Scientist: The target is a Gcp-like domain-containing protein from Mycoplasmatota, possibly just one domain of it: MKLFLDTSNDDFVIALFDNNFNKLNYHIIKNQPKKVPLIPQYVQKILIENNIKINDINDFYINLGPGFFTGVRISLVFVRTIALMTNANIHTISSMQILAKQNPSKKAFSINAAGGKVYKYFTNDNIFSIENIKIEQLENQEIDFINYENLIENFQEYSSLFTTQKDLMNIEPYYIKSPQIGVKK

The starting binder is: MTKEEFKEKFKEAMKLYGEVFSSEEKQKEAEKAHKAFLKKAKKFSESFRKAMASDILDAYEEIVKK

How does it sit?

Colleague: Every structure here is a model, and every effect on binding is computed from it, not measured. The binder has three helices. The first touches target Val77, Thr81 and Met85, the second runs past target Phe69, Arg80, Leu84 and Met169, and the third lays Leu57, Tyr60 and Val64 along the surface around target Pro40. This design begins as the current lead.

Scientist: Does L57F weaken the interaction between the binder and the target?

Colleague: No, the predicted interaction is essentially unaffected, so the current lead stays. In helix 3, phenylalanine keeps leucine's contacts with target Pro40, Val43, Gln44 and Phe78, and trades Ile54 for Ile82. This mostly greasy pocket seems to accept either hydrophobic shape.

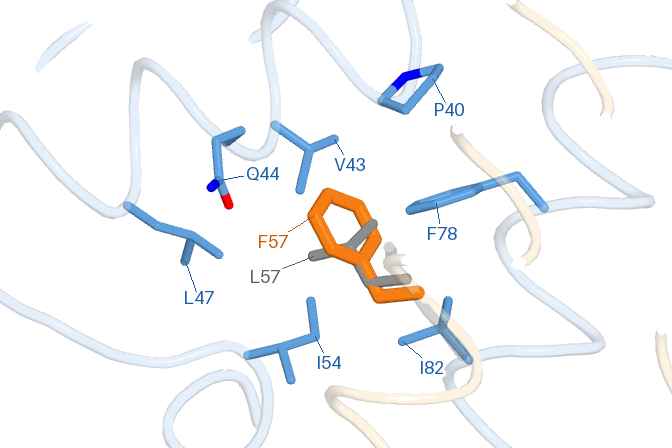
L57F beside target Pro40, Val43, Phe78 and Ile82, with the old side chain gray, the new one orange and target residues blue. In every panel, a dashed line is a polar contact in that particular model; a bond that most other predictions lack is treated as absent in the text.

Scientist: Verdict on S22R, E31Q, K35E and L57K together?

Colleague: Detrimental, by prediction. Loop residue Arg22 finds no steady partner. In helix 2, Gln31 hydrogen-bonds to target Arg73, and Glu35 forms a salt bridge with target Arg80 in place of lysine's with Glu172. Lys57 hydrogen-bonds to target Gln44 but leaves Pro40, Val43 and Phe78. Putting a charge in that pocket is a plausible cost, though it isn't tested alone.

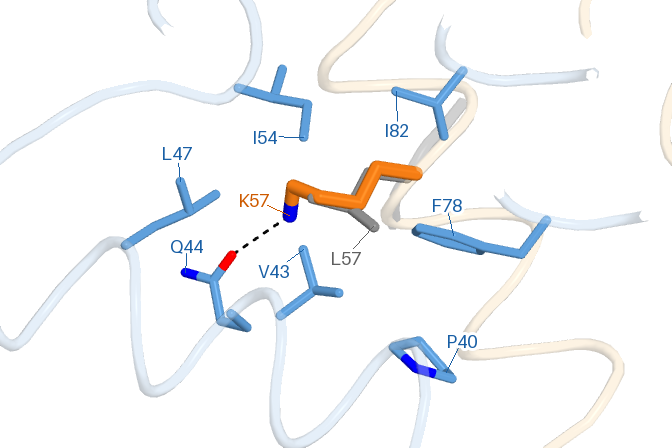
L57K among target Pro40, Val43, Gln44, Leu47, Ile54 and Phe78.

Scientist: Is it true that Y17F, E24M, A53M and I56M would leave binding unaffected?

Colleague: No, predicted binding drops sharply. Phe17 in helix 1 keeps target Val77, and Met24 in helix 2 adds target Tyr175. In helix 3, Met56 stays on target Met85, while Met53 presses against target Ile54, Ile82, Met85 and Thr86, where alanine only grazes the surface. Binder Lys50 loses its backbone bond to Met85 and Leu57 loses some packing, so the extra bulk may prop the helix away.

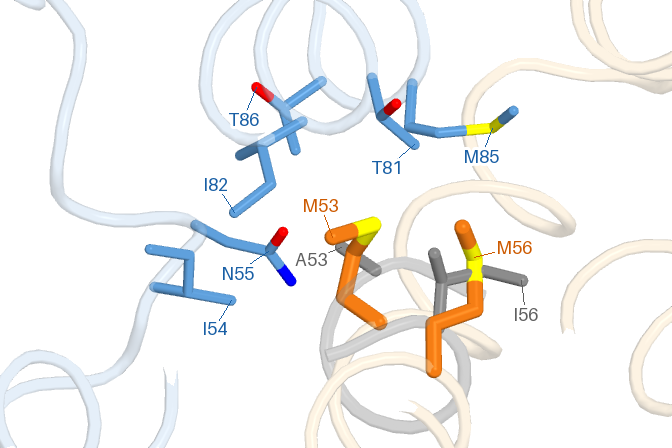
A53M and I56M near target Ile54, Ile82, Met85 and Thr86.

Scientist: Does the mutant with F21N, K42A, A53E and I56L weaken the interaction?

Colleague: Yes, greatly, in the model. Asn21 in the loop has no steady contact, Ala42 in helix 2 nearly lets go of target Leu84, and Leu56 adds target Ile82. Glu53 hydrogen-bonds to target Asn55, but binder Lys50 loses its own bond there, as does Arg49 with target Leu84. Crowding at position 53 is again a suspect.

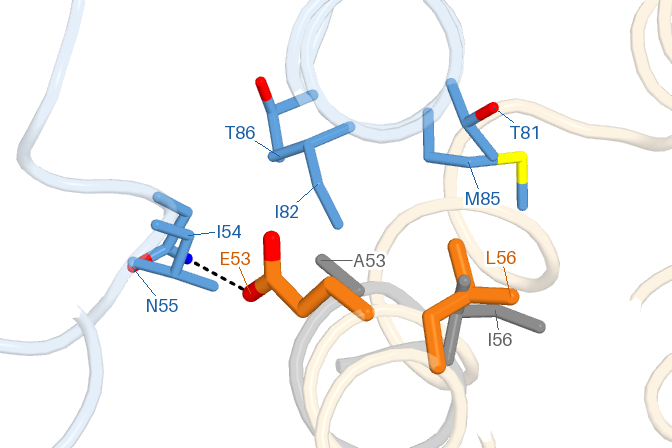
A53E and I56L near target Ile54, Asn55, Ile82 and Met85.

Scientist: Verdict on E24A, L38W and A53V?

Colleague: Strongly detrimental in the prediction. Ala24 still touches target Phe69. In helix 2, Trp38 keeps target Leu84 and Met169 but loses Arg80, and binder His34 loses its bond to target Thr81. Val53 fills the same spot as methionine. Each larger residue at 53 comes with a steep decline, which suggests little room, although the bulky tryptophan could also contribute.

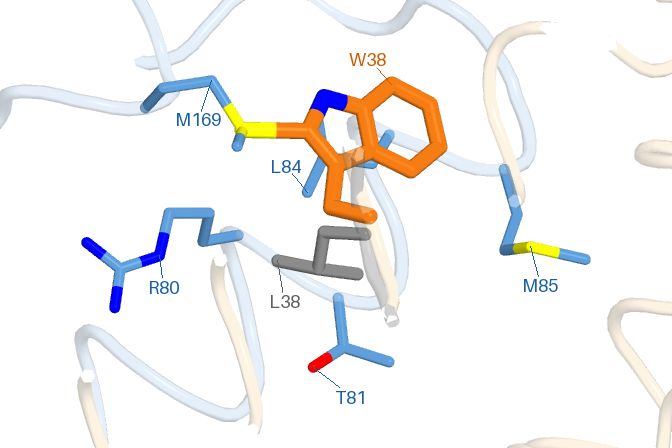
L38W beside target Arg80, Leu84 and Met169.

Scientist: Would F10I leave binding unaffected?

Colleague: No, binding is expected to drop. Phe10 in helix 1 rests on target Thr81, whereas isoleucine makes no steady contact. New polar contacts elsewhere, including binder Glu31 with target Arg80, don't compensate. The ring probably supplies reach and shape that isoleucine lacks.

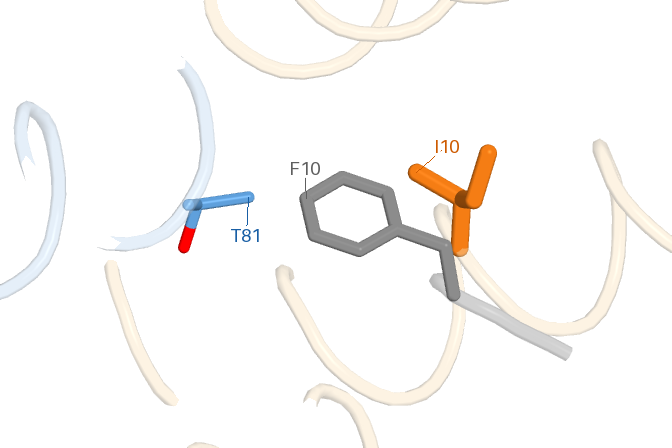
F10I next to target Thr81.

Scientist: Do E46R, R49Q, I56L and Y60I weaken the interaction?

Colleague: Yes, the modelled interaction is far weaker. All lie in helix 3. Arg46 keeps target Asn87, and Leu56 keeps target Met85. Gln49 loses arginine's packing and backbone hydrogen bond with target Leu84. Ile60 still touches target Pro40 and Phe78, but with a smaller surface than tyrosine's. The lost bond or the lost ring could be responsible.

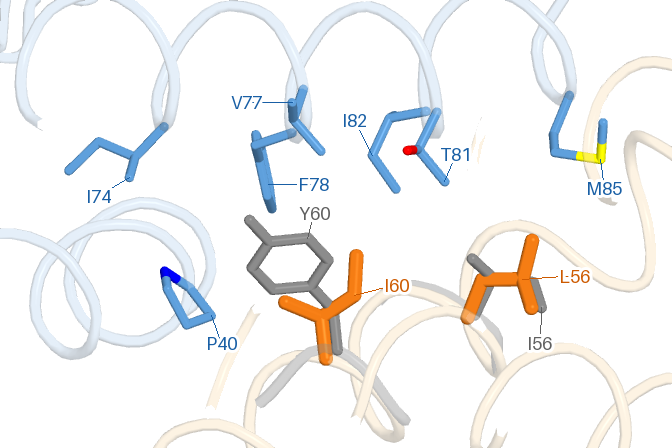
Y60I and I56L near target Pro40, Phe78, Ile82 and Met85.

Scientist: Verdict on K35L?

Colleague: Predicted to be neutral. Binder Lys35 in helix 2 has a salt bridge with target Glu172 and a hydrogen bond to the Met169 backbone, but sits near the like-charged Arg80. Leucine simply packs against Arg80 and Met169. Relief from repulsion may offset the lost bonds.

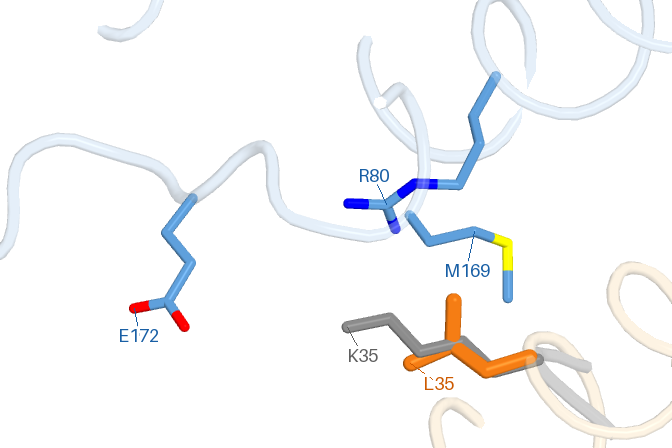
K35L among target Arg80, Met169 and Glu172.

Scientist: Is it true that F21E, Q27F, E61I and V64A would leave binding unaffected?

Colleague: Yes, essentially, in the model. Glu21 only brushes target Thr70, and Phe27 in helix 2 adds target Arg73 to its Phe69 contact. In helix 3, Ile61 adds target Gln44, while Ala64 keeps target Pro37 but loses Val36 and Pro40. Gains and losses may cancel.

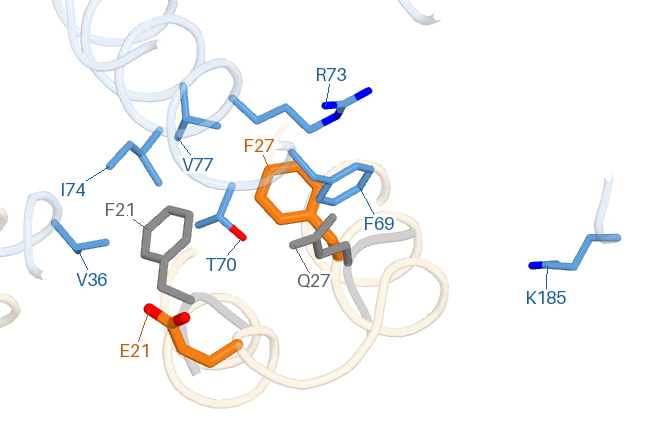
Q27F and F21E near target Phe69, Thr70 and Arg73.

Scientist: Do E31D, E46R and E61I weaken the interaction?

Colleague: No, the prediction hardly moves. Asp31 exchanges an unfavorable neighbor, target Glu172, for a salt bridge with target Arg73. Arg46 touches target Asn87 without the hydrogen bond, and Ile61 packs against target Pro40 and Gln44. The set brings no net benefit, so the starting design remains the current lead.

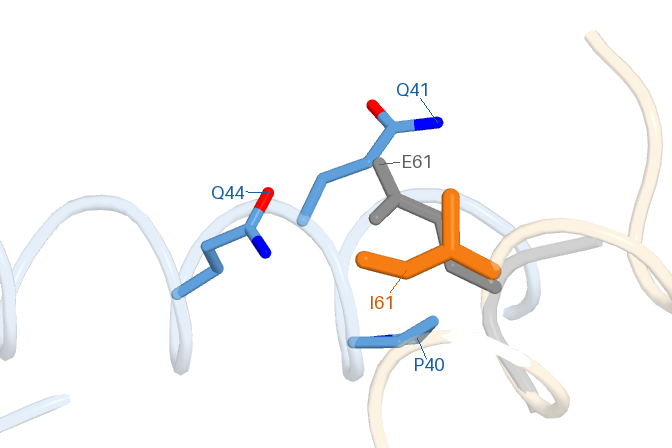
E61I beside target Pro40, Gln41 and Gln44.

Scientist: Verdict on S22D?

Colleague: Beneficial, as computed, and this mutant becomes the current lead. Neither serine nor aspartate at this loop position has a steady target contact, so contacts don't explain the gain. A negative charge might suit the target's nearby basic residues, or steady the loop.

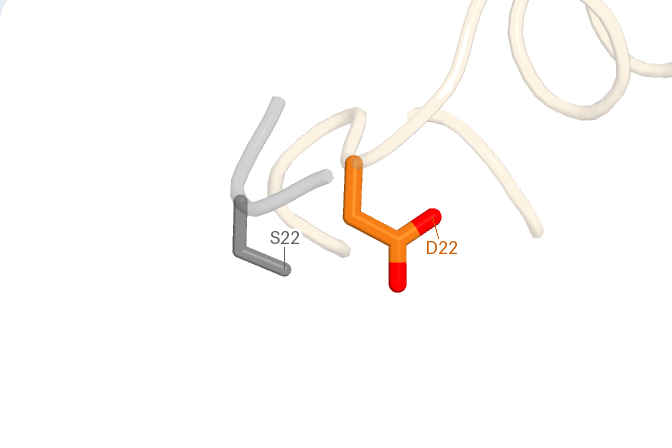
S22D, with the old binder laid onto the new pose and no target residue close enough to draw.

Scientist: Would adding F21D, Q27L and K28D leave binding unaffected?

Colleague: No, predicted binding rises, and all three join the current lead. Where Phe21 only skims target Thr70, Asp21 packs against target Lys34 and Val36 and hydrogen-bonds to the backbone of target Lys35 and Val36. A short carboxylate is well suited to accepting such bonds. In helix 2, Leu27 leaves target Phe69 for Thr70 and Ile74 while keeping Arg73, and Asp28 makes a salt bridge with Arg73 where lysine had no partner. Binder Tyr17 also gains target Val36 and Ile74. No mutation can take the credit alone.

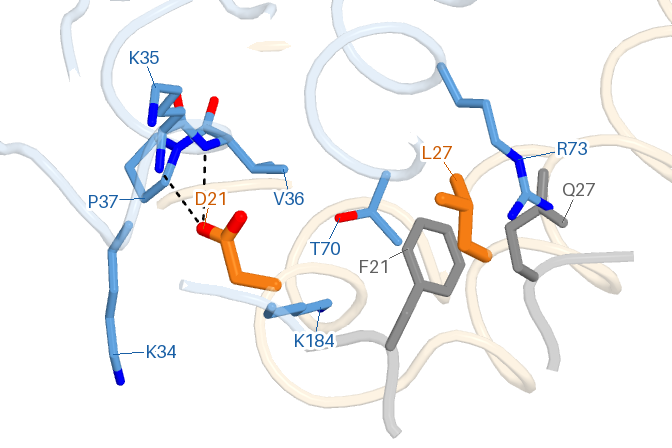
F21D and Q27L near target Lys34, Lys35, Val36, Thr70 and Arg73, with the old binder laid onto the new pose.

Scientist: Do F10R, K42V and Y60N weaken the interaction?

Colleague: Yes, the predicted loss is large. Val42 keeps target Leu84, but Arg10 loses target Thr81. In the current lead, Tyr60 packs against target Pro40, Phe78, Thr81 and Ile82 and hydrogen-bonds to Thr81 and the Val77 backbone. Asparagine retains only Pro40 and Phe78. Binder Asp21 also loses its backbone bonds. Removing the rings probably leaves this hydrophobic face poorly covered.

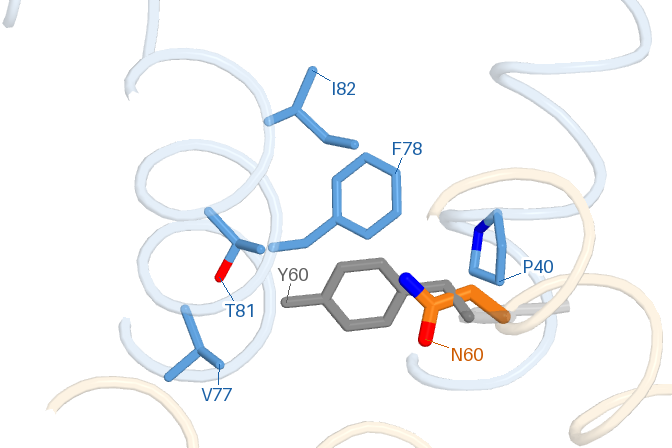
Y60N among target Pro40, Val77, Phe78, Thr81 and Ile82.

Scientist: Verdict on S23W, E24Y and H34E?

Colleague: Severely detrimental by prediction, and the model can't place this mutant reliably, so its contacts are unknown. In the current lead, loop residue Ser23 has no steady partner and Glu24 barely reaches the target, while His34 in helix 2 packs and hydrogen-bonds with target Val77 and Thr81. A charge against Val77 could be costly, but that is conjecture.

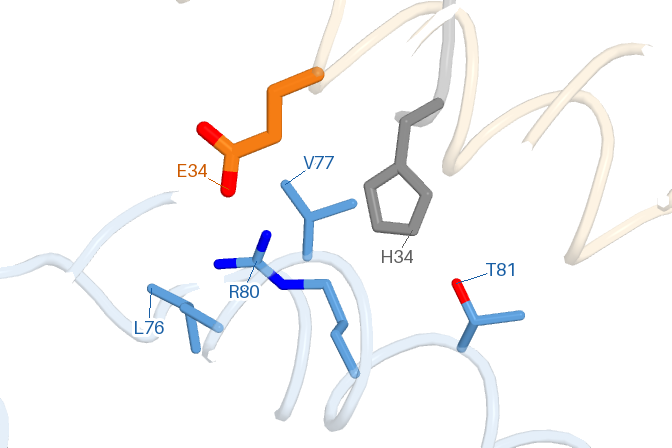
H34E near target Val77, Arg80 and Thr81, with the mutant laid onto the earlier design's pose.

Scientist: Is it true that E46L would leave binding unaffected?

Colleague: Yes, expected binding is about the same, and Glu46 stays. Leucine still touches target Asn87 without glutamate's hydrogen bond, so that bond appears dispensable.

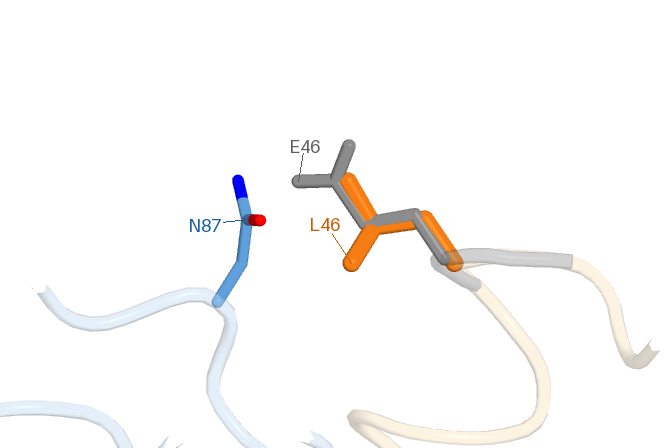
E46L next to target Asn87.

Scientist: Do H34V, S54D, Y60F and V64A weaken the interaction?

Colleague: No, the modelled interaction tightens, making this mutant the current lead. Val34 keeps target Val77 but gives up histidine's hydrogen bonds. In helix 3, Asp54, like serine, scarcely touches target Ile54, and Ala64 retains only target Val36. Phe60 loses tyrosine's hydrogen bonds and target Pro40, and packs against Val77, Phe78, Thr81 and Ile82. This patch may prefer nonpolar packing to buried polar groups, though the mutations aren't separated.

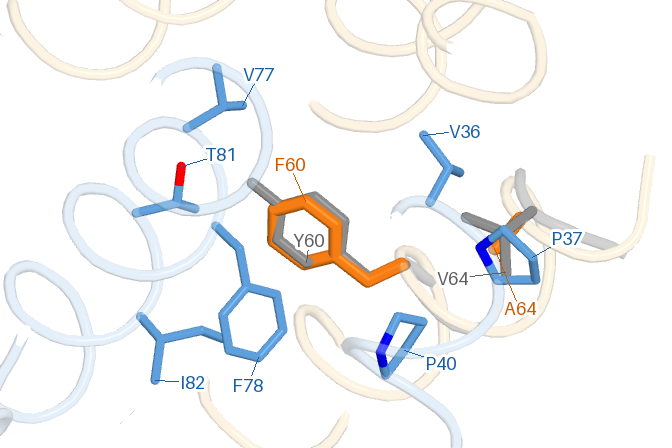
Y60F and V64A near target Val36, Val77, Phe78, Thr81 and Ile82.

Scientist: Verdict on E24K, K42R, D54E and I56L?

Colleague: Neutral in the prediction, so none is kept. Lys24 loses glutamate's salt bridge with target Arg73, while Arg42 keeps target Leu84 and gains a bridge with Asp167, perhaps an even trade. Glu54 remains peripheral, and Leu56 holds target Met85 as isoleucine does.

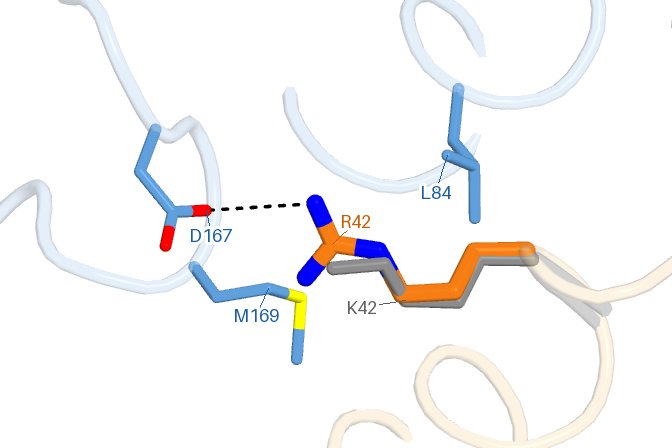
K42R beside target Leu84, Asp167 and Met169.

Scientist: Which design is best overall?

Colleague: The one carrying F21D, S22D, Q27L, K28D, H34V, S54D, Y60F and V64A: MTKEEFKEKFKEAMKLYGEVDDSEEKLDEAEKAVKAFLKKAKKFSESFRKAMADDILDAFEEIAKK

It is predicted to bind far better than the start, with a confidently modelled interface in which binder Asp22 now pairs with target Lys34.

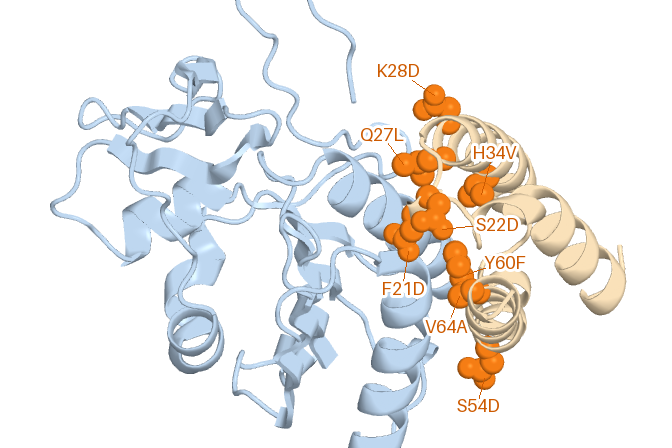
The final complex, with the target pale blue, the binder pale orange and side chains that differ from the start as orange spheres.

Scientist: So what does this target want from a binder?

Colleague: The predictions favor hydrophobic cover along the target helix from Ile74 to Met85: phenylalanine at binder position 10, an aromatic ring at 60, and aliphatic residues at 27, 34, 38 and 56. Leucine or phenylalanine suits 57. The best design also has aspartates at 21 and 22 by target Lys34, acidic residues at 24, 28 and 31 around target Arg73, and Arg49 bonding to the target's Leu84 backbone. Binder positions 35 and 46 tolerate leucine.

The predictions argue against losing the ring at 10 and, less certainly because other mutations come along, against enlarging Ala53, losing the ring at 60, or putting a charge at 34 or 57.